The nanobody covered a surface of its target, a TIR domain-containing protein, made up of a short strand, neighbouring loops and parts of helices, where hydrophobic side chains lay among charged ones.

Target sequence: MGMKKQVFLSFSAEDLLQVRGLRLLKDNPNLELDFYDESIREVIDSKDADYIKRVIREKIRRSSVTVCLIGETTYKSKWVDWELETSDQEGNKIIVMALKGIDSAVLPKFAKENDMTFYEWNPELFAKLI

Starting nanobody (VHH): QVQLQESGGGLVQAGGSLRLSCAASGSNFRIYEMGWYRQAPGKEREQVAGIVSRDITYYADSVKGRFTISRDNDTVYLQMNSLKPEDTAVYYCAAFATANPPSSRLRRYWGQGTQVTVSS

Structure prediction before any mutation:
């Protein structure tokens, strides 16, 4: 099997349009980007969120690397927190990287609690880290 | 707070070399990444090179093979060889850092900039 690198992207729903723009990187023949591509998510603790968690967990399980893309609201997202915890449980490499244009942000809970390395946005750096 | 102090800019003939340095200083801080940006008149500021560790570096395509970024503790260097008139710009040191231990706020810090002018 020709092995593309399978990468799951975790981000705040408010950054979805910018993350969709990263699909230009998806034309890389050695790279597959996956993420939950909906503008609206249910409240994470609601009954209606269980289906969404199942979908996201399968995307994470199929991936070997999770990249958390830091925007202005990422630290507030319980979905990002859950996705990073789930990625850790599934054994994915976890990378925390700023979105383009971010000069100040608060690290999400998982990244802070695990004293994780943080990277600025750069497509070449992204390719090297995954 | 992190302060970045650049040095090493100046005027050089095409084909020449120049070495930029940037030292970070301040109160208790953790630097995640250092790098260099440049901005020519009338153009957008662009990434030139960045360094996370000795083994994790990256470069703009326009400078690959000519520029080498390196880091010693909280000082970053940019060795610029085979300089071209197109490399003329203000070069800015940048760092992504948090102030330890009290803050989880990530910030990009900038130096004041140093002029590099490459004459033909």

All structures and binding outcomes here were model predictions, so experiments might show something different. Numbering is sequential along each chain and follows no antibody scheme. Each candidate was compared with the parent sequence, meaning the best design up to that point. Residues belong to the binder unless marked as the target's.

## Candidate 1

With Val52Thr in CDR2 and Pro102Asp in CDR3, predicted affinity rose sharply, and both edits entered the parent sequence. Val52 had rested against target Tyr119. The similarly sized but more polar threonine kept that contact and added target Leu125, while Ile56 shifted from target Leu129 to target Leu125 and Lys128. Pro102 had lacked a steady partner, and Asp102 only grazed target Lys112. Closer CDR2 packing may have helped, but the two edits were not separated.

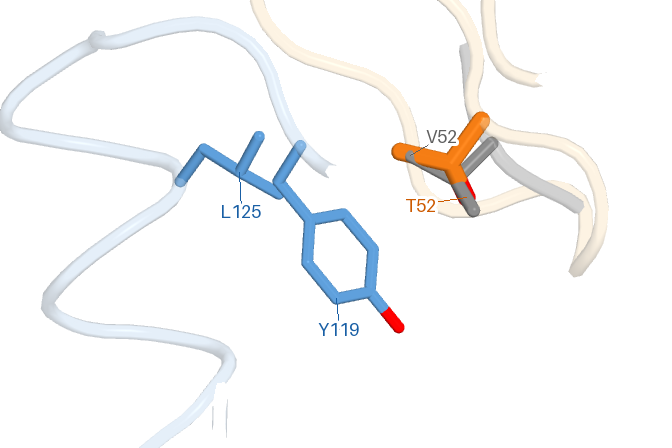
Val52Thr beside target Tyr119 and Leu125, with the old side chain gray, the new one orange and target residues blue. Here and below, any dashes link polar atoms that lie close in one sampled model; the discussion ignores those that don't recur across predictions.

## Candidate 2

Tyr58Arg in CDR2 with Ser103Thr in CDR3 was far inferior by the score, so the parent sequence stayed. Tyr58 had lain across target Asn122, Glu124 and Leu125. Arginine formed a salt bridge with target Glu120 but kept only Asn122 of those partners, and framework Gln47 lost its hydrogen bonds to target Glu120 and Asn122. Position 103 also lost a backbone hydrogen bond to target Lys112. The new charge pair apparently could not repay these losses.

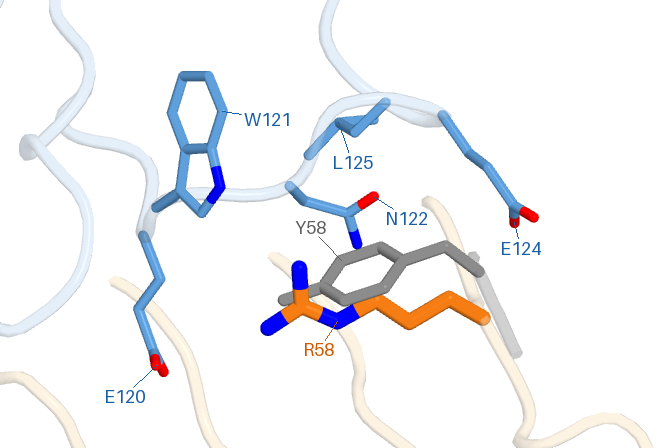
Tyr58Arg among target Glu120, Trp121, Asn122, Glu124 and Leu125.

## Candidate 3

Thr52Val together with Ala97Val in CDR3 made predicted affinity fall, and neither was kept. Valine still touched target Tyr119 but not Leu125, and Ile56 let go of target Leu125 and Lys128. Residue 97 had no steady target contact in either form. This pointed to threonine as useful at 52, although an indirect effect of Val97 remained possible.

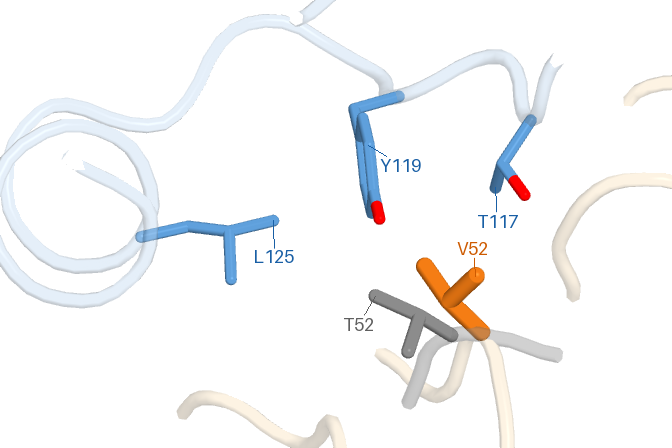
Thr52Val near target Thr117, Tyr119 and Leu125.

## Candidate 4

After Arg30Trp in CDR1 and Phe96Gln in CDR3, predicted affinity fell steeply, and the pair was dropped. Arg30 had formed a salt bridge with target Asp115, while Phe96 had nestled against target Asp103, Phe118 and Glu120. The candidate could not be placed reliably, so its contacts were unknown. Removing a charge pair and central aromatic packing together was a plausible cause.

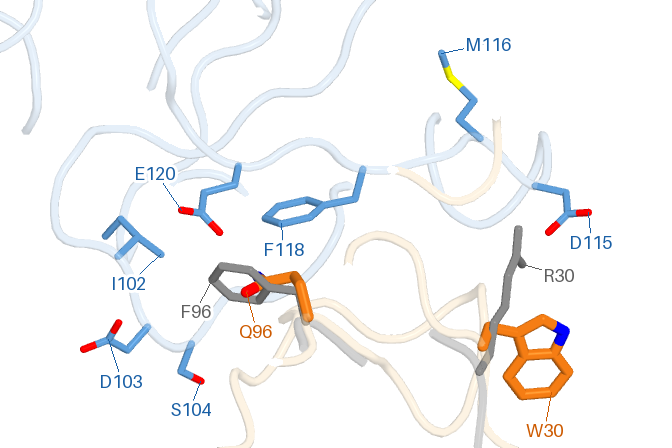
Phe96Gln and Arg30Trp laid onto the parent sequence's pose, with target residues including Asp103, Asp115, Phe118 and Glu120.

## Candidate 5

The CDR3 edits Phe96Leu and Arg108Asp gave a design far inferior by the score, which was set aside. Arg108 had bridged to target Asp103 and Glu120 and hydrogen-bonded to the backbone of target Ile102. The binder now sat in a different pose, with Leu96 on target Val106 and Asp108 paired with target Lys112. A negative charge probably suited the original acidic site poorly, though losing the ring may also have mattered.

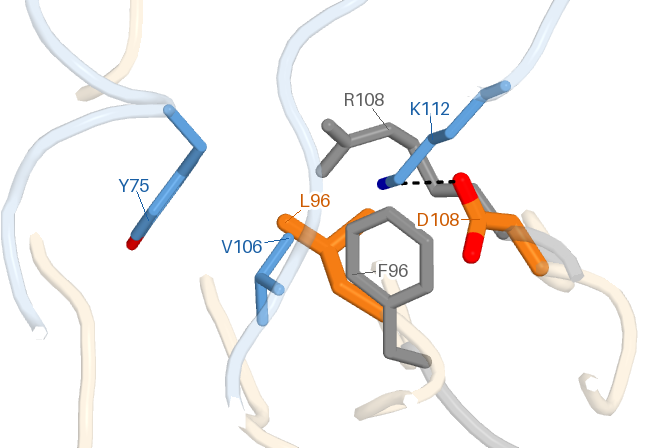
Phe96Leu and Arg108Asp with the old binder laid onto the new pose, near target Tyr75, Val106 and Lys112.

## Candidate 6

Glu33Thr in CDR1 with Ser104Gly in CDR3 was superior by the score and became the parent sequence. Glu33 had hydrogen-bonded to the backbone of target Glu120, but also held its negative charge near that residue's own. Threonine only brushed this area, and Tyr58 gained a hydrogen bond and packing with target Glu120. Gly104 preserved serine's backbone bond to target Leu107. Relief of charge repulsion was a likely explanation, although neither edit was tested alone.

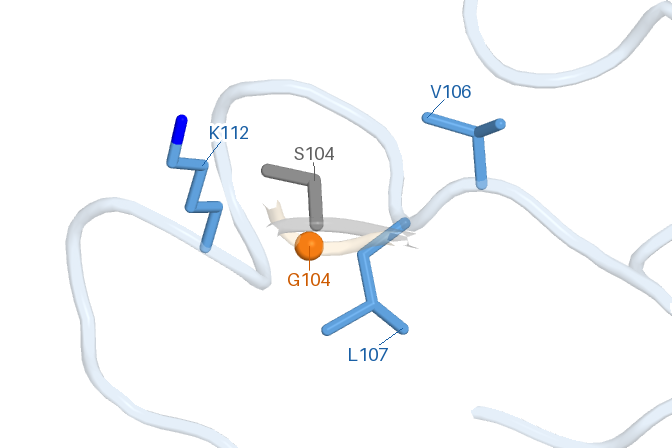
Ser104Gly alongside target Val106, Leu107 and Lys112.

## Candidate 7

When Tyr58Phe was combined with Leu106His in CDR3, predicted affinity fell, and both were discarded. Phenylalanine stayed on target Asn122, Glu124 and Leu125 but had no hydroxyl for target Glu120. His106 retained leucine's backbone bond to target Ala105 and its packing against target Leu107 and Phe118. Farther away, Arg30 and Tyr32 lost their contacts, so the missing hydroxyl was only one possible cause.

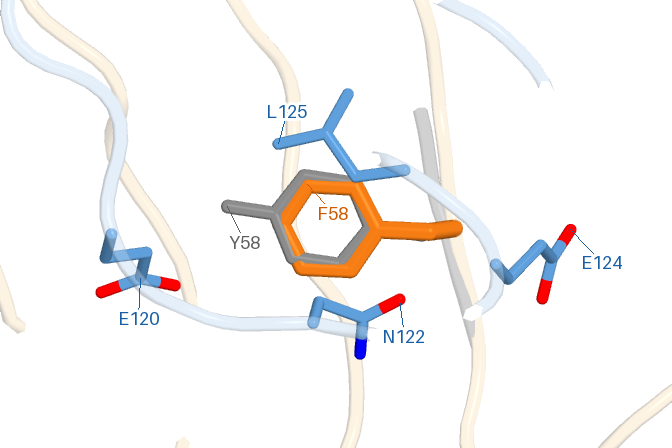
Tyr58Phe facing target Glu120, Asn122, Glu124 and Leu125.

## Candidate 8

Tyr58Arg and Gly104Lys produced a large fall in predicted affinity, leaving the parent sequence unchanged. Arg58 touched only target Asn122, and Gln47 again lost its hydrogen bonds. Lys104 kept the backbone bond and added contact with target Val106 and Lys112, which made position 58 the likelier source of trouble.

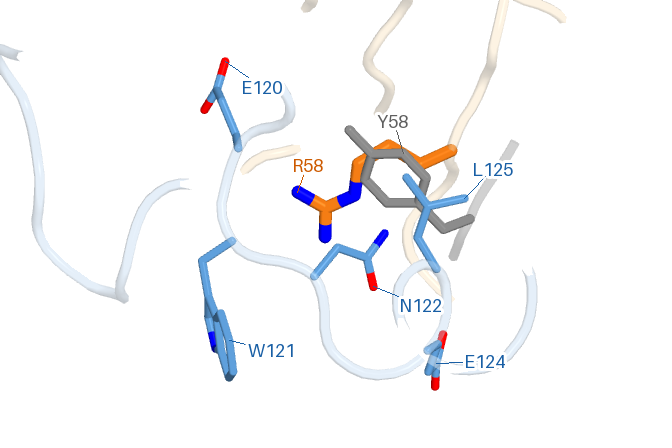
Tyr58Arg with target Glu120, Trp121, Asn122, Glu124 and Leu125.

## Candidate 9

The candidate carrying Tyr58Pro and the CDR3 edit Arg105Asn was far inferior by the score and went no further. Proline reached target Asn122 and Leu125 but no longer Glu120 or Glu124. Neighbouring Tyr59 lost its backbone hydrogen bond to target Glu124, perhaps because proline constrained the chain. Asn105 only skimmed target Val106, where arginine had packed.

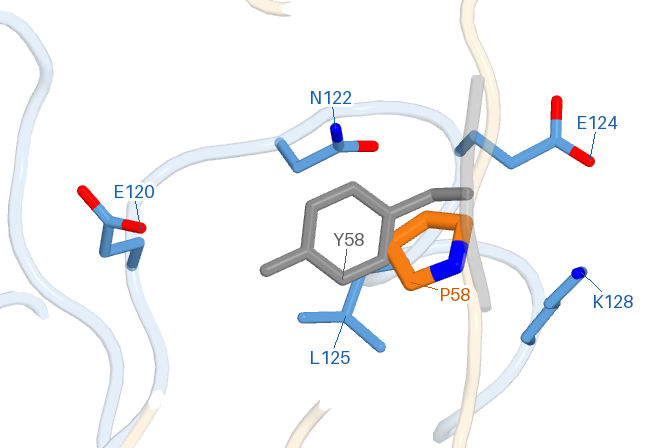
Tyr58Pro near target Glu120, Asn122, Glu124, Leu125 and Lys128.

## Candidate 10

With Tyr32Val in CDR1 and Tyr58Glu, predicted affinity fell heavily, and neither edit was retained. Tyr32 had covered target Thr117 and Phe118, whereas valine reached only the latter. Glu58 gained a salt bridge to target Lys128, but lost the hydrogen bond to target Glu120 and sat close to target Glu124. Repulsion and thinner packing plausibly outweighed the gain.

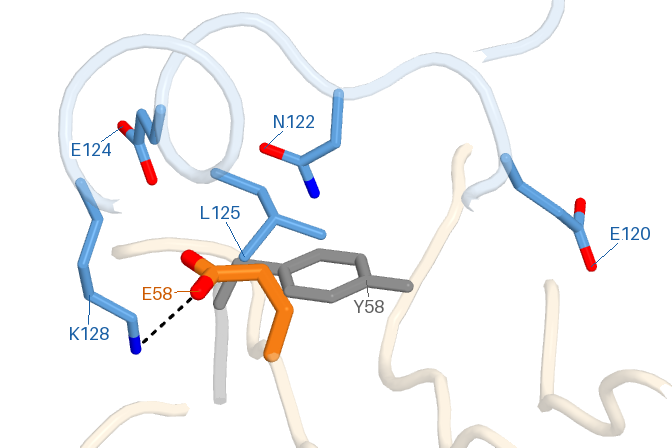
Tyr58Glu among target Glu120, Asn122, Glu124, Leu125 and Lys128.

## Candidate 11

Thr52Asp plus Leu106Asn proved far inferior by the score and was rejected. No dependable pose emerged. Thr52 had lain against target Tyr119 and Leu125, and Leu106 against target Leu107 and Phe118, so strongly polar replacements presumably matched these hydrophobic patches badly.

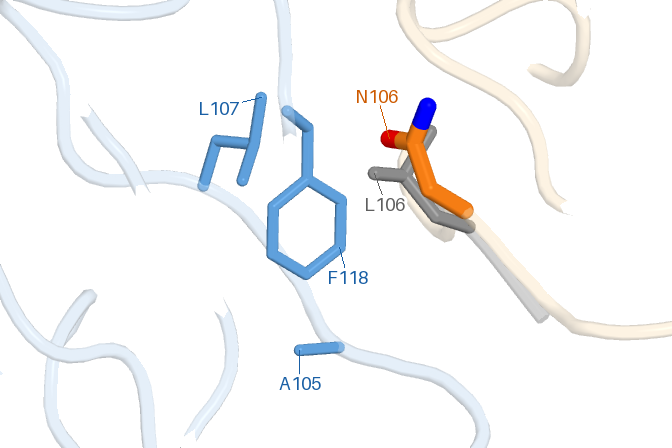
Leu106Asn with target Ala105, Leu107 and Phe118.

## Candidate 12

For the CDR2 edits Thr52Ser and Tyr59Glu, predicted affinity fell, and the parent sequence stood. Serine, lacking threonine's methyl group, held target Tyr119 but lost Leu125. Glu59 gave up the backbone bond to target Glu124, and Asp61 came near that same acidic residue. Either reduced packing or crowded negative charge could have been responsible.

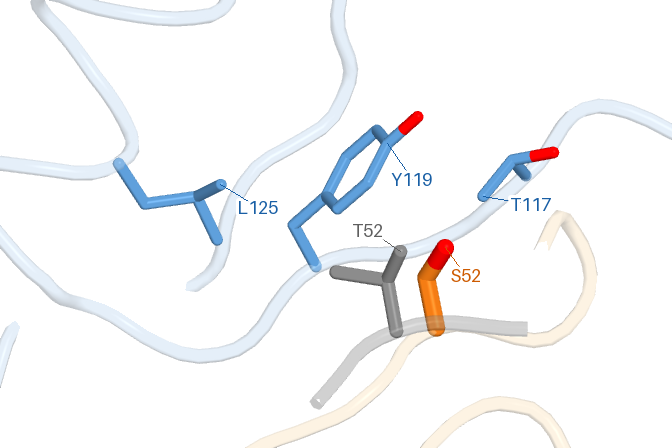
Thr52Ser beside target Thr117, Tyr119 and Leu125.

## Candidate 13

Tyr32Phe and Gly104Tyr left predicted affinity about level and were not adopted. Phe32 covered target Thr117 and Phe118 as tyrosine had, suggesting that the hydroxyl was dispensable. Tyr104 kept the backbone bond to target Leu107 and leaned on target Lys112, while Asp102 lost its backbone bond to that lysine.

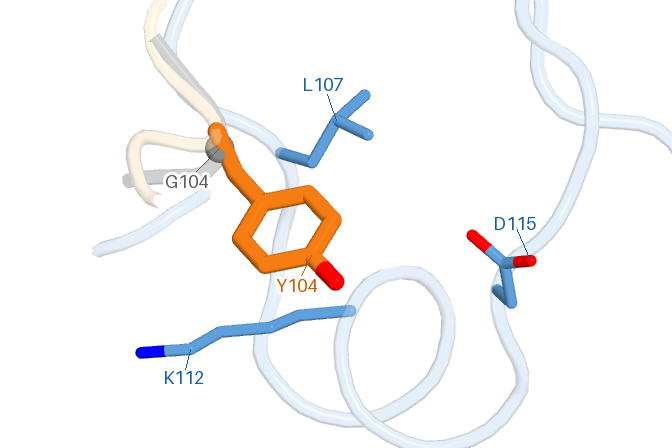
Gly104Tyr near target Leu107, Lys112 and Asp115.

## Candidate 14

Thr57Asp in CDR2 with Leu106Val was roughly equivalent by the score, so the parent sequence remained. Asp57 added a salt bridge to its backbone bond with target Lys128, and Val106 preserved leucine's contacts. However, Phe96 and Arg108 lost touch with target Ile102, so small gains and losses may have cancelled.

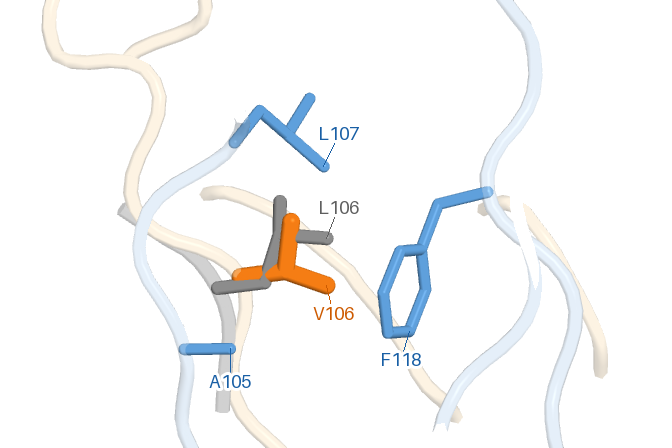
Leu106Val against target Ala105, Leu107 and Phe118.

## Candidate 15

Following Tyr58Leu and Gly104Glu, predicted affinity fell, and neither was carried forward. Leucine maintained contact with target Asn122 and Leu125 but not Glu120 or Glu124. Glu104 traded the backbone bond to target Leu107 for a salt bridge with target Lys112, which apparently did not make up the difference.

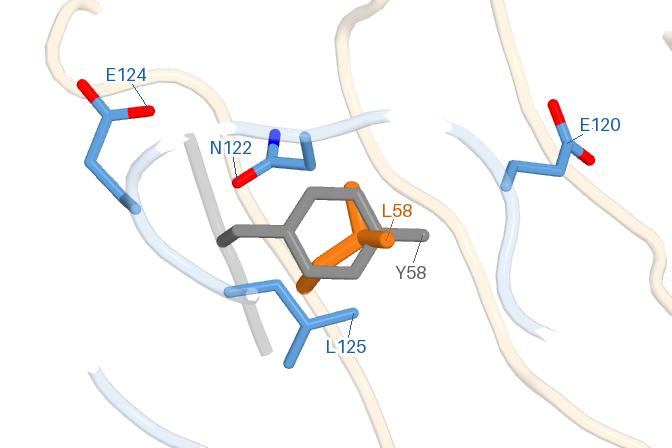
Tyr58Leu facing target Glu120, Asn122, Glu124 and Leu125.

## Candidate 16

Arg30Lys with Tyr32Arg was inferior by the score and was not kept. Lysine preserved the salt bridge to target Asp115. Arg32 made only glancing contact with target Leu107, Met116 and Phe118, so losing the ring's packing against target Thr117 and Phe118 seemed the likelier cost.

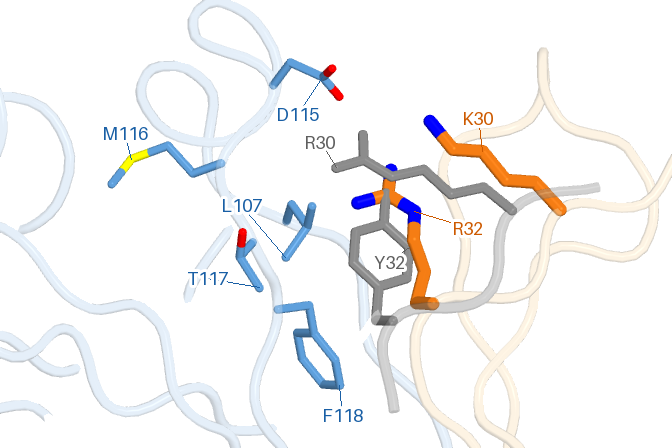
Tyr32Arg and Arg30Lys near target Leu107, Asp115, Met116, Thr117 and Phe118.

## What the target wanted

The best design was candidate 6, carrying Glu33Thr, Val52Thr, Pro102Asp and Ser104Gly. Its predicted affinity was far above that of the starting nanobody, and its interface was modelled with confidence.

Final sequence: QVQLQESGGGLVQAGGSLRLSCAASGSNFRIYTMGWYRQAPGKEREQVAGITSRDITYYADSVKGRFTISRDNDTVYLQMNSLKPEDTAVYYCAAFATANPDSGRLRRYWGQGTQVTVSS

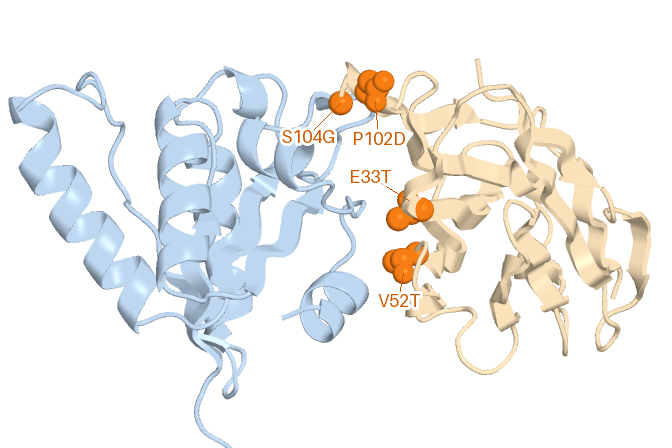
The whole final complex, with the target pale blue, the binder pale orange and side chains that differ from the start as orange spheres.

The predictions favored surrounding target Glu120 with hydrogen-bond donors (Tyr37, Gln47 and Tyr58) and the positive Arg108, with a small neutral residue at 33. Tyrosine seemed especially suited to 58, offering both a ring and a hydroxyl. Every candidate replacing it fared worse, though each carried a second edit.

They also favored threonine at 52 against target Tyr119 and Leu125, aromatic rings at 32 and 96 and an aliphatic side chain at 106 around target Phe118, and a positive residue at 30 for target Asp115. CDR3 held the target's strand region through backbone bonds at 104, 106 and 108, and position 104 appeared to tolerate either glycine or tyrosine.

The predictions argued against acidic side chains near target Asp103, Glu120 or Glu124, strongly polar ones on the hydrophobic patches, and new salt bridges made at the expense of existing packing and hydrogen bonds.